# Fitting an antibody to a spectrin calponin-homology domain

How does one binder cover a surface that is oily in one place and charged in the next? Nonpolar side chains favor burial, while charged ones give up water reluctantly unless a partner is waiting. This largely helical site, on the calponin-homology domain of human spectrin beta chain, non-erythrocytic 2, presents both kinds.

The binder is an antibody Fv with a heavy and a light chain. All structures and binding effects here are model predictions, and experiments might show something different.

Target sequence: AVQKKTFTKWVNSHLARVTCRVGDLYSDLRDGRNLLRLLEVLSGEILPKPTKGRMRIHCLENVDKALQFLKEQKVHLENMGSHDIVDGNHRLTLGLVWTIILRFQ

Starting design: VH: QVQLVQSGAEVKKPGASVKVSCKASGYTFTRYIMNWMRQAPGQGLEWMGWIMVLFGVPTYADKFQGRVTFTLDTSISTAYMELSRLRSDDTAVYYCARSVNVAVIYFDYWGQGTLVTVSS VL: DVVMTQSPLSLPVTLGQPASISCRSSQSVTDSDGRSYLHWYLQKPGQSPQLLIYLGSRRASGVPDRFSGSGSGTDFTLKISRVEAEDVGVYYCMQDYQTPLTFGQGTKLEIK

Predicted complex (target, then binder):
């Protein structure tokens, strides 16, 4: 609970610059769109455009784009896959955000 | 090369407070989580809580909520644990230990321990 | 709170022989992702604990391969294939499936 609140505040402090907001960290990162937006803001680079659509395969593609970018940024993502984020796994979602915080803070 | 060095042993009376320091070296202090444990004489280990160093945000085990405070001085890479209203059953060796990730908490490096003795 | 129960509490072993330590949790510490949030430490005499095994079965850096961890759910085992003199100490399991983080009561391994 404390970790979720702290990480949500951090994420939103960066997303505010592009007029975006995360309400529920565990559900609002599942489709990959906010992740891609966040990584663009943090890195200053242009990431692949999100795949439109609401099906699981579209969410998996978008999260995969984000995870691939992080691997290119030399971020170690041991034992984490796109399905973990799309499924809204609480621990692994927090772990991913923590890893992003450490890389870009 | 990672090292956590704790302050020396302390003897306290019931009702007093103790503040134990833990100085980190050999790694980037703000990138890790600092945990505190204790071990009563002849007993096992007990987790007291952690602090996310980057944010300065502590989490306390319910048992210690209201009596324990975790603080930091990042300019000297040092974490502090203060336990108040001491009782004889607070006699223990207190450890700091670091962990890497919020998703999986295990302690890869530990301080040498600080004996706190509470006696009247 | 998740209660961690180790057995045996005292484990005398002949040098060169295998040793096995059991850790049982009061509820599953294996998440739906198949990961076991169960870790093992060794506290050698007069020393701080040191990490041996994390996530049920992964050896920490520098830990000899004679140490292995196995199990899932509520039942976990630490095995030492051939005990050496340097393995003497107290072994603790710990779960981080939920807070508060909790340790087993310890298993004291000694050479007989």
């Amino acid at each position: 609970a404390v970790q979720k609140k702290t990480f949500t505040k951090w994420v939103n402090s960066h997303l505010a610059r592009v007029t975006c907001r995360v309400g529920d960290l565990y559900s609002d990162l599942r489709d990959g769109r906010n992740l891609l937006r966040l990584l663009e803001v943090l890195s200053g680079e242009i990431l692949p455009k999100p795949t439109k659509g609401r099906m699981r395969i579209h969410c998996l593609e978008n999260v995969d784009k984000a995870l691939q970018f992080l691997k290119e940024q030399k971020v170690h993502l041991e034992n984490m896959g796109s399905h973990d984020i799309v499924d809204g796994n609480h621990r692994l979602t927090l772990g991913l955000v923590w890893t992003i915080i450490l890389r870009f803070q | 090369q990672v090292q956590l060095v704790q302050s020396g042993a302390e003897v306290k009376k019931p009702g007093a407070s103790v503040k134990v320091s833990c100085k980190a070296s050999g790694y980037t202090f703000t990138r890790y989580i600092m945990n505190w444990m204790r071990q009563a004489p002849g007993q096992g280990l007990e987790w007291m809580g952690w602090i996310m160093v980057l944010f300065g945000v502590p989490t306390y085990a319910d048992k210690f909520q209201g009596r324990v405070t975790f603080t930091l001085d990042t300019s000297i890479s040092t974490a502090y644990m203060e336990l108040s209203r001491l009782r004889s059953d607070d006699t223990a060796v207190y450890y700091c230990a670091r962990s890497v990730n919020v998703a999986v908490i295990y302690f890869d490096y530990w301080g040498q321990g600080t004996l706190v003795t509470v006696s009247s | 709170d998740v209660v961690m129960t180790q057995s045996p509490l005292s484990l005398p072993v002949t040098l060169g022989q295998p040793a096995s330590i059991s850790c049982r949790s009061s509820q599953s510490v294996t998440d739906s992702d198949g990961r076991s949030y169960l870790h093992w430490y060794l506290q050698k005499p007069g020393q701080s604990p040191q990490l041996l095994i994390y996530l049920g079965s992964r050896r920490a850096s520098g830990v000899p391969d004679r140490f292995s961890g196995s199990g899932s759910g509520t039942d976990f085992t630490l095995k030492i294939s051939r005990v050496e003199a340097e393995d003497v100490g107290v072994y603790y399991c710990m779960q981080d499936y939920q807070t508060p983080l909790t340790f087993g009561q310890g298993t004291k391994l000694e050479i007989k």

Residues are numbered sequentially along each chain, not by an antibody scheme. At the start, heavy F55 and heavy V102 lie against a nonpolar patch that includes target F7 and W98. Target R91 meets both chains, forming a salt bridge with light D96 and hydrogen bonds to the binder's backbone. Each variant is built on the running best, initially the starting design, and compared with it.

## Light Y97F

What happens when this CDR-L3 tyrosine loses its hydroxyl?

Prediction: Expected affinity stays about the same, and the starting design remains the running best. Light 97 hydrogen-bonds to target R91 through its backbone, which phenylalanine does as well. The hydroxyl appears to contribute little.

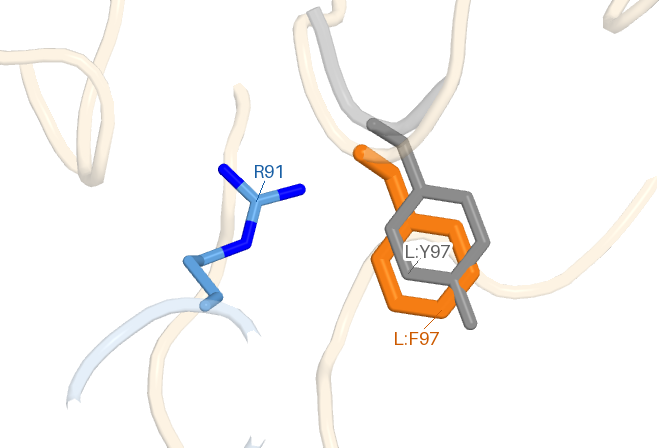
Light Y97F beside target R91, with the old side chain in gray, the new one in orange and the target in blue. The close-ups each come from a single predicted structure, whose polar contacts are dashed; the text counts only contacts that most of the models share.

## Light V29L + light Y97F

What if the same phenylalanine comes with a larger aliphatic residue in CDR-L1?

Prediction: Predicted affinity is again essentially unchanged, so neither substitution is kept. Light 29 has no lasting target contact as valine or leucine, and light F97 retains the backbone bond. Elsewhere, light D33 gains contact with target L92 while heavy V102 leaves target Q3.

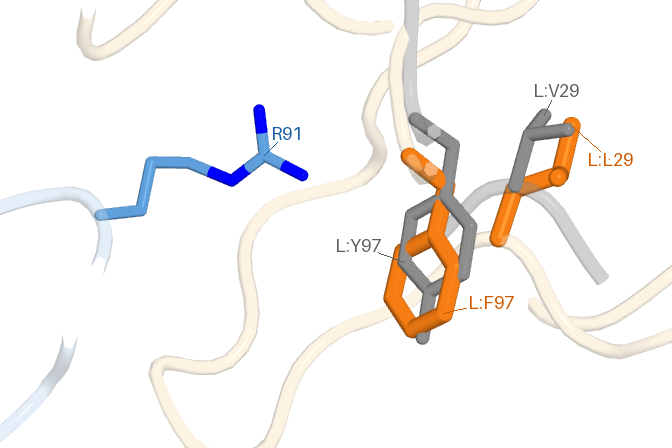
Light V29L + light Y97F, shown with target R91.

## Light Y97Q

How does a flexible amide compare with the aromatic ring?

Prediction: This variant is expected to be a stronger binder and becomes the running best. Light Q97 keeps the backbone bond to target R91 and adds a side-chain hydrogen bond. An amide oxygen is a good acceptor for arginine, which plausibly explains the gain.

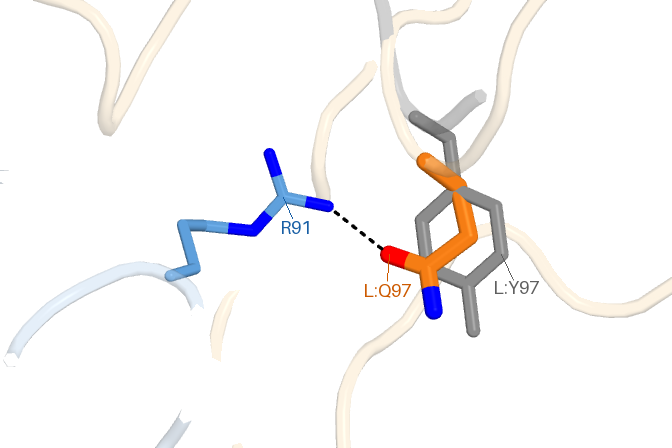
Light Y97Q next to target R91.

## Heavy M52Y

What does a tyrosine do in place of this CDR-H2 methionine?

Prediction: Predicted affinity falls, and methionine stays. Heavy M52 rests against target Q3, T6 and F7. Tyrosine hydrogen-bonds to Q3 and reaches target W98, but gives up T6, while heavy V102 loses Q3. A flexible chain may follow this surface better than a rigid ring, even one that adds a hydrogen bond.

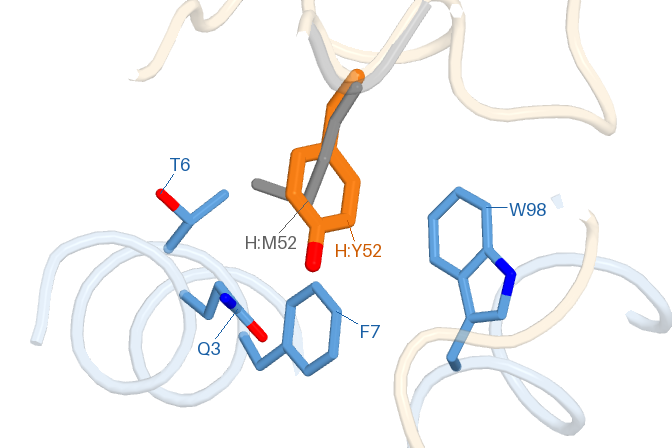
Heavy M52Y among target Q3, T6, F7 and W98.

## Heavy A103E

How does an acid fare in CDR-H3, beside target R91?

Prediction: The variant is expected to be a weaker binder and is set aside. Glutamate preserves alanine's backbone bond and packing with R91 and extends to target L92 and G95, but forms no salt bridge. Partly burying an unpaired charge probably costs more than the added contact returns.

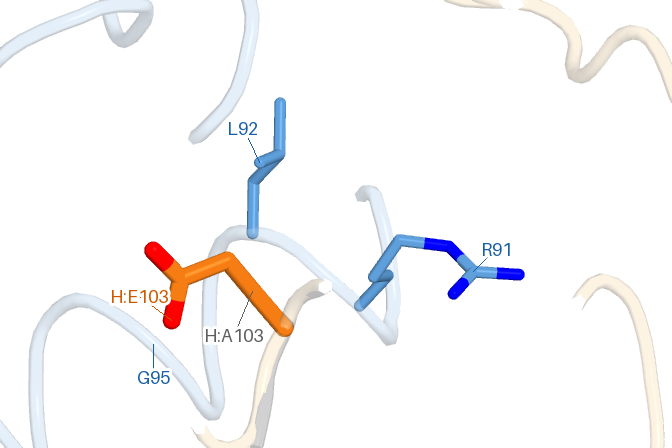
Heavy A103E with target R91, L92 and G95.

## Light D33S

What follows from trading a CDR-L1 acid for a small, neutral serine?

Prediction: Computed affinity holds about level, so aspartate remains. Light D33 lies against target L92, whereas serine only grazes target H83 and D84. The side-chain bond from light Q97 to target R91 also disappears, a hint that this bond may not be essential.

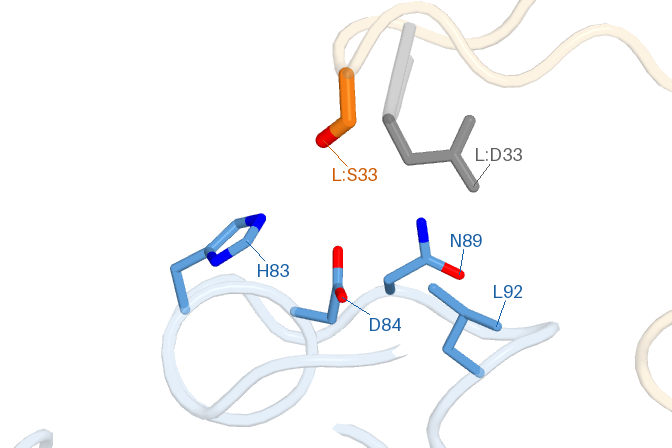
Light D33S near target H83, D84, N89 and L92.

## Heavy R31Y

Can an aromatic ring stand in for this CDR-H1 arginine?

Prediction: Predicted affinity drops, and arginine is retained. Both residues touch target L102, but only arginine hydrogen-bonds to its backbone. Arginine's long reach and donor groups seem well suited to that spot, and a new bond from light D33 to target N89 does not make up the difference.

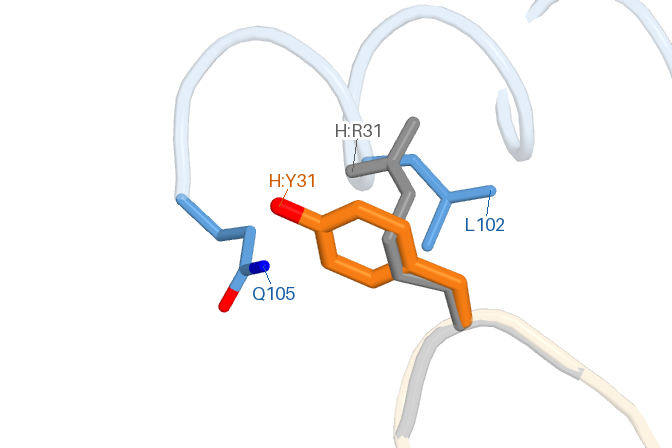
Heavy R31Y beside target L102 and Q105.

## Heavy F55I + light L55N

What happens with a branched aliphatic residue in CDR-H2 and an amide in CDR-L2?

Prediction: This variant is expected to be a far weaker binder, and both substitutions are dropped. Heavy F55 spans target T6, F7, W10, W98 and I101, while isoleucine reaches only W98. Heavy R31 also loses its hold on target L102. Light 55 merely brushes target N79 in either form, so the missing ring is the likelier cause, though the pair is never separated.

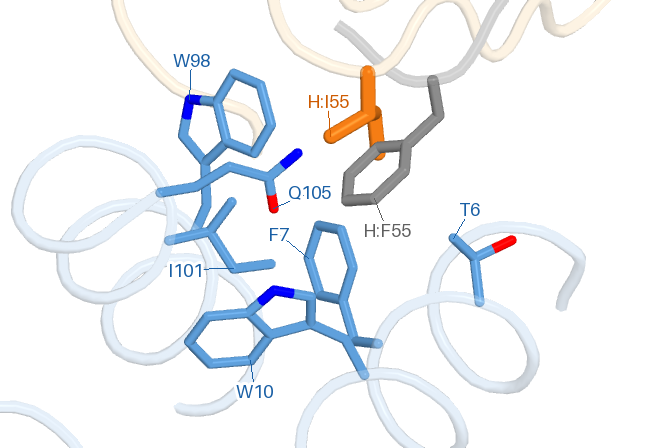
Heavy F55I with target T6, F7, W10, W98 and I101.

## Light D33R + light R58K

What comes of reversing a charge in CDR-L1 while exchanging one base for another in CDR-L2?

Prediction: Predicted affinity rises slightly, and both substitutions join the running best. Light 33 moves from target L92 to H83. Light 58 exchanges a hydrogen bond with target N79 for a salt bridge with target E78, while light Q97 loses its side-chain bond to target R91. Better charge matching along this acidic stretch may help, but neither substitution can be credited alone.

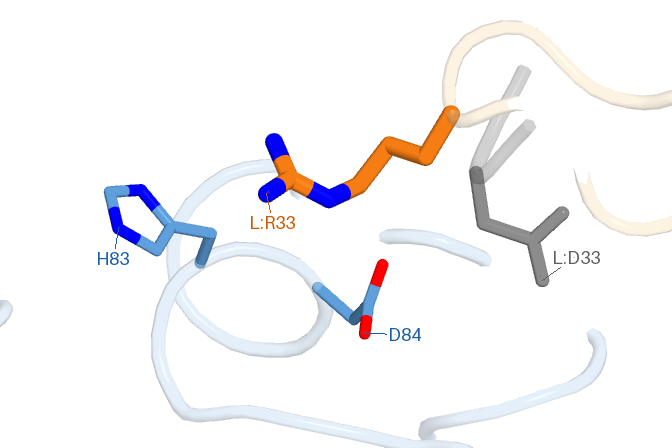
Light D33R near target H83 and D84, with the old binder laid onto the new pose.

## Heavy M52V + light D96Y

How does the design respond to a shorter CDR-H2 side chain and a tyrosine replacing the CDR-L3 acid?

Prediction: There is little change in expected affinity, and the pair is not adopted. Heavy V52 touches target W98 instead of Q3 and F7. Light Y96 loses the salt bridge to target R91 but keeps the backbone bond. Hydrogen bonds gained from heavy Y106 to target E78 and from light Q97 to R91 may offset the losses.

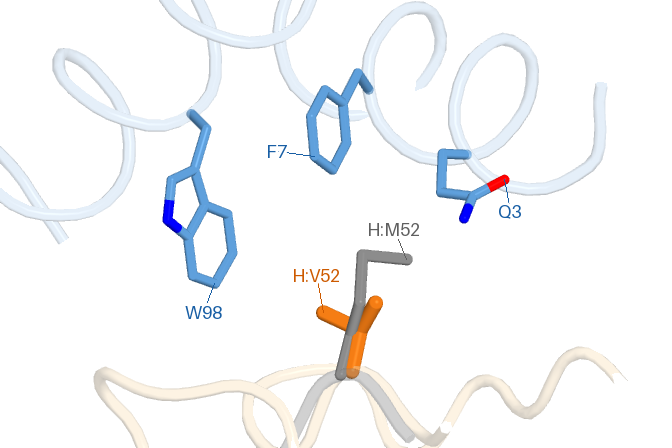
Heavy M52V with target Q3, F7 and W98.

## Heavy G56S

Does it matter if this CDR-H2 glycine acquires a side chain?

Prediction: Modelled affinity is about the same, so glycine stays. Neither residue makes a consistent contact with the target. Glycine can adopt backbone shapes that other residues find difficult, but this loop apparently accommodates serine.

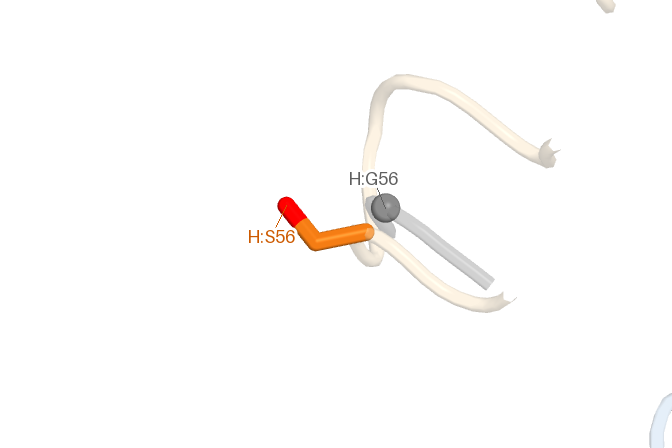
Heavy G56S, with no target residue close enough to draw.

## Heavy V100E + light Q97F

What is the effect of an acid in CDR-H3 together with a ring back at light 97?

Prediction: Predicted affinity rises, making this the running best. Heavy 100 still bonds to target W98 through its backbone, as light 97 does to target R91. These unchanged contacts do not explain the gain. Phenylalanine matched tyrosine earlier, but neither substitution is tested alone in this background, so the result belongs to the pair.

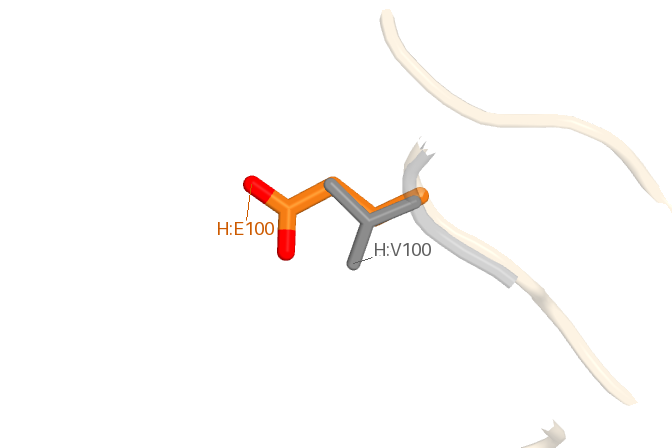
Heavy V100E, with no target residue near enough to appear.

## Heavy V102P

How does proline behave where CDR-H3 meets the nonpolar patch?

Prediction: The variant is expected to bind about as well, and valine is kept. Heavy V102 touches target Q3, F7, L94 and W98, while proline holds only F7 and W98. Heavy M52 and heavy L54 both pick up W98, so neighboring side chains may compensate.

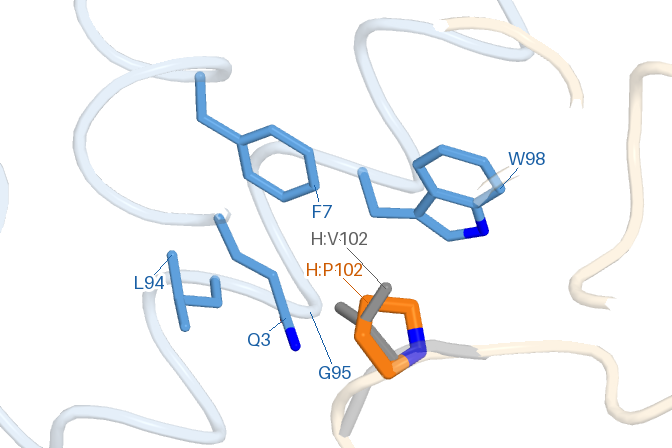
Heavy V102P among target Q3, F7, L94, G95 and W98.

## Light R35W

What if a broad, neutral indole replaces this CDR-L1 arginine?

Prediction: A weaker binder is expected, so the running best stands. Tryptophan maintains contact with target N79 but cannot reproduce arginine's salt bridge to target D84. Light R33 also shifts away from target H83 toward N79 and L92. Charge seems more useful here than aromatic surface.

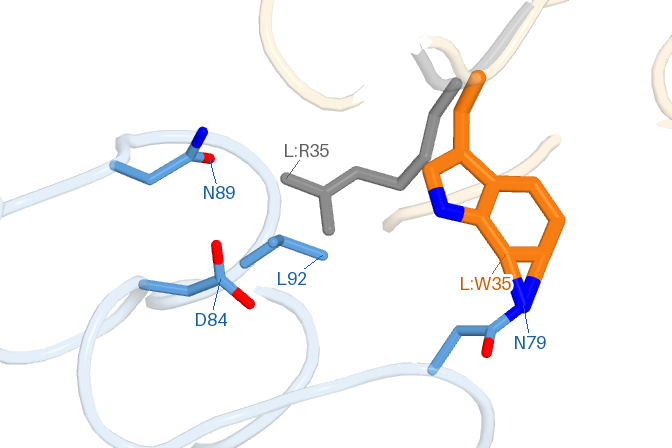
Light R35W beside target N79, D84, N89 and L92.

## Heavy A103Q + light F97W

What happens when two neighbors of target R91 both grow?

Prediction: Predicted affinity falls, and neither substitution carries forward. Both backbone bonds to R91 survive, and heavy Q103 reaches target L77 and G95. However, heavy M52, F55 and N101 lose contact with target F7, W10 and W98, respectively. Added bulk may disturb the fit on the aromatic patch, though either substitution could be responsible.

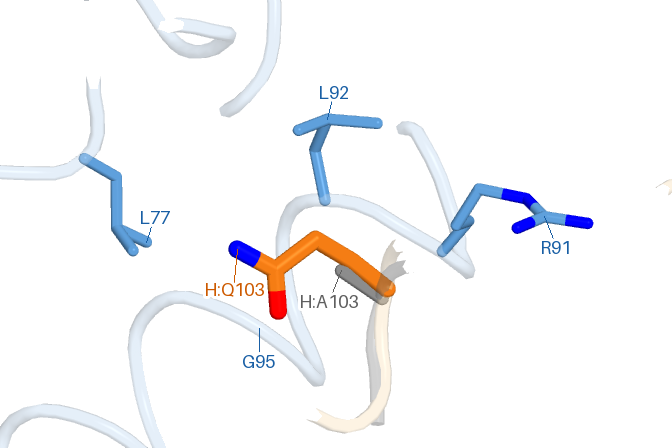
Heavy A103Q with target L77, R91, L92 and G95.

## Light L101P

What does proline do in place of this CDR-L3 leucine?

Prediction: The variant is expected to be a stronger binder and takes over as the running best. Light 101 has no persistent target contact before or after, although heavy I33 now meets target W98. The effect is presumably indirect: proline restricts the backbone and might favor a useful loop shape.

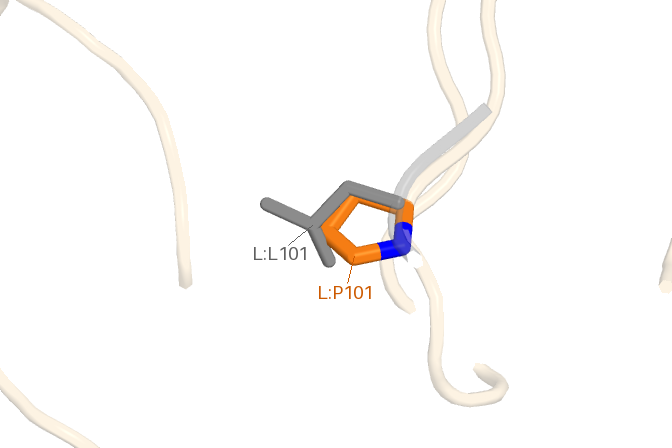
Light L101P, with no target residue within drawing range.

## Heavy A103Y

How does a large aromatic compare with alanine beside target R91?

Prediction: Computed affinity falls, and alanine stays. Tyrosine keeps the R91 contacts, touches target E78, M80, L92 and G95, and bonds to the E78 backbone. Meanwhile, heavy M52 loses target T6, heavy N101 loses target W98, and light R33 loses its bond to target H83. Like the glutamate and glutamine variants, this one gains contacts locally and sheds others, suggesting that size is the shared problem.

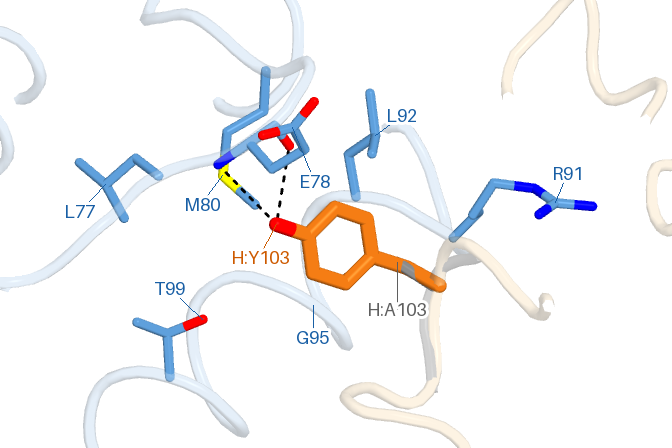
Heavy A103Y among target E78, M80, R91, L92 and G95.

## Heavy M52I + light R33N

What results from a branched side chain at heavy 52 and a neutral amide at light 33?

Prediction: This pair is expected to give a weaker binder and is discarded. Heavy I52 contacts target W98 in place of Q3, T6 and F7. In the running best, light R33 now bonds to target H83 and forms salt bridges with D84 and D87, despite lying near the like-charged target R56. Asparagine offers only a hydrogen bond to D84. Either set of losses could matter.

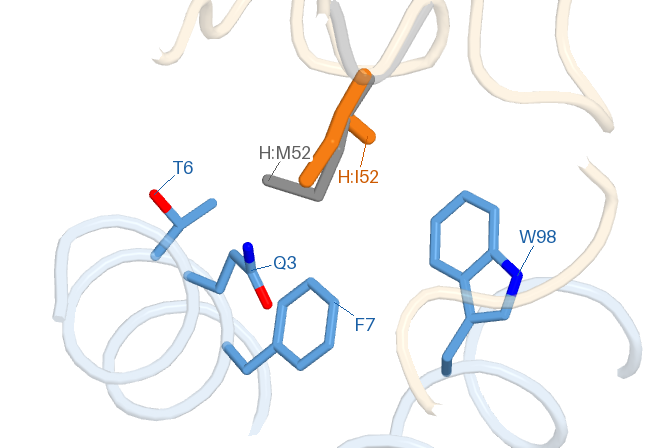
Heavy M52I with target Q3, T6, F7 and W98.

## Heavy L54W + light R33S

What about a larger ring system in CDR-H2 combined with serine at light 33?

Prediction: Predicted affinity falls, leaving the running best in place. Heavy W54 still touches target Q105 and adds a hydrogen bond to it. Light S33 bonds to target H83 but lacks the salt bridges to D84 and D87. Heavy R31, M52 and F55 also lose some packing, so lost charge pairing, a disturbed heavy-chain fit or both may be at work.

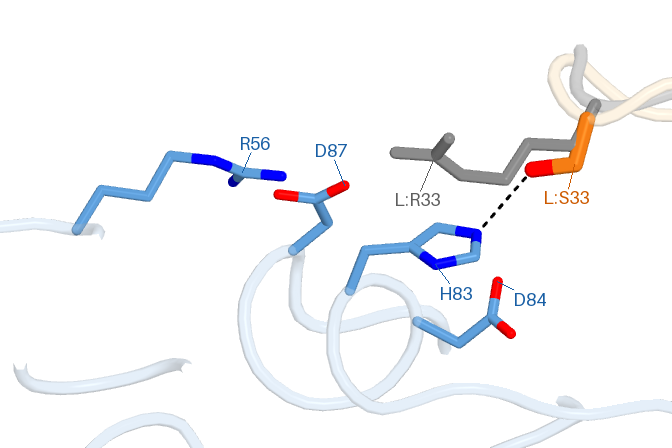
Light R33S near target R56, H83, D84 and D87.

## The overall best: heavy V100E + light D33R + light R58K + light Y97F + light L101P

The best design is the one completed by light L101P, and it is expected to be a far stronger binder than the start. Its interface is modelled with confidence, although real binding remains untested.

Final design: VH: QVQLVQSGAEVKKPGASVKVSCKASGYTFTRYIMNWMRQAPGQGLEWMGWIMVLFGVPTYADKFQGRVTFTLDTSISTAYMELSRLRSDDTAVYYCARSENVAVIYFDYWGQGTLVTVSS VL: DVVMTQSPLSLPVTLGQPASISCRSSQSVTDSRGRSYLHWYLQKPGQSPQLLIYLGSKRASGVPDRFSGSGSGTDFTLKISRVEAEDVGVYYCMQDFQTPPTFGQGTKLEIK

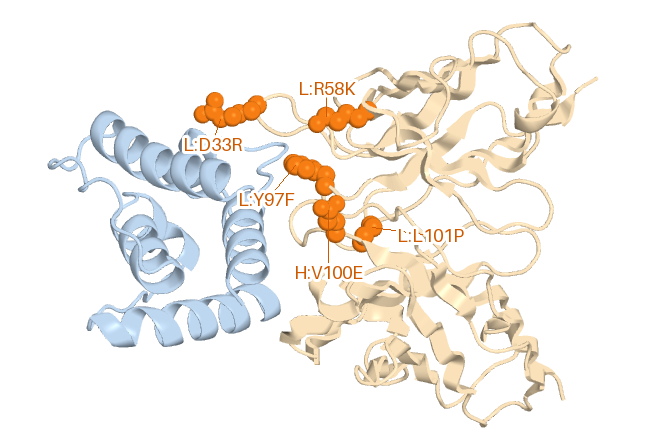
The whole final complex, with the target in pale blue, the binder in pale orange and side chains that differ from the start as orange spheres.

## What this target wants from a binder

The predictions favor close nonpolar cover over target F7, W10 and W98. Phenylalanine at heavy 55 spans that patch, supported by a compact valine or proline at heavy 102. Flexible methionine suits heavy 52, where tyrosine lowers predicted affinity and branched residues, tested only in pairs, bring no gain. At the edge, arginine at heavy 31 is preferred to tyrosine, probably for its bond to the target L102 backbone.

Around target R91, the recurring contacts are backbone hydrogen bonds from heavy 103, light 96 and light 97. The two light positions allow some variety, but heavy 103 appears to need a small side chain. Along target E78, D84 and D87, the predictions favor positive partners: lysine at light 58 and arginine at light 33 and 35. They also favor proline at light 101, and glutamate at heavy 100 paired with phenylalanine at light 97, for reasons the direct contacts leave open.

The changes to avoid, on these predictions, are enlarging heavy 103, removing the heavy 55 ring and neutralizing the light-chain arginines once they pair with target acids. An added contact seems worth little if it unsettles the fit elsewhere.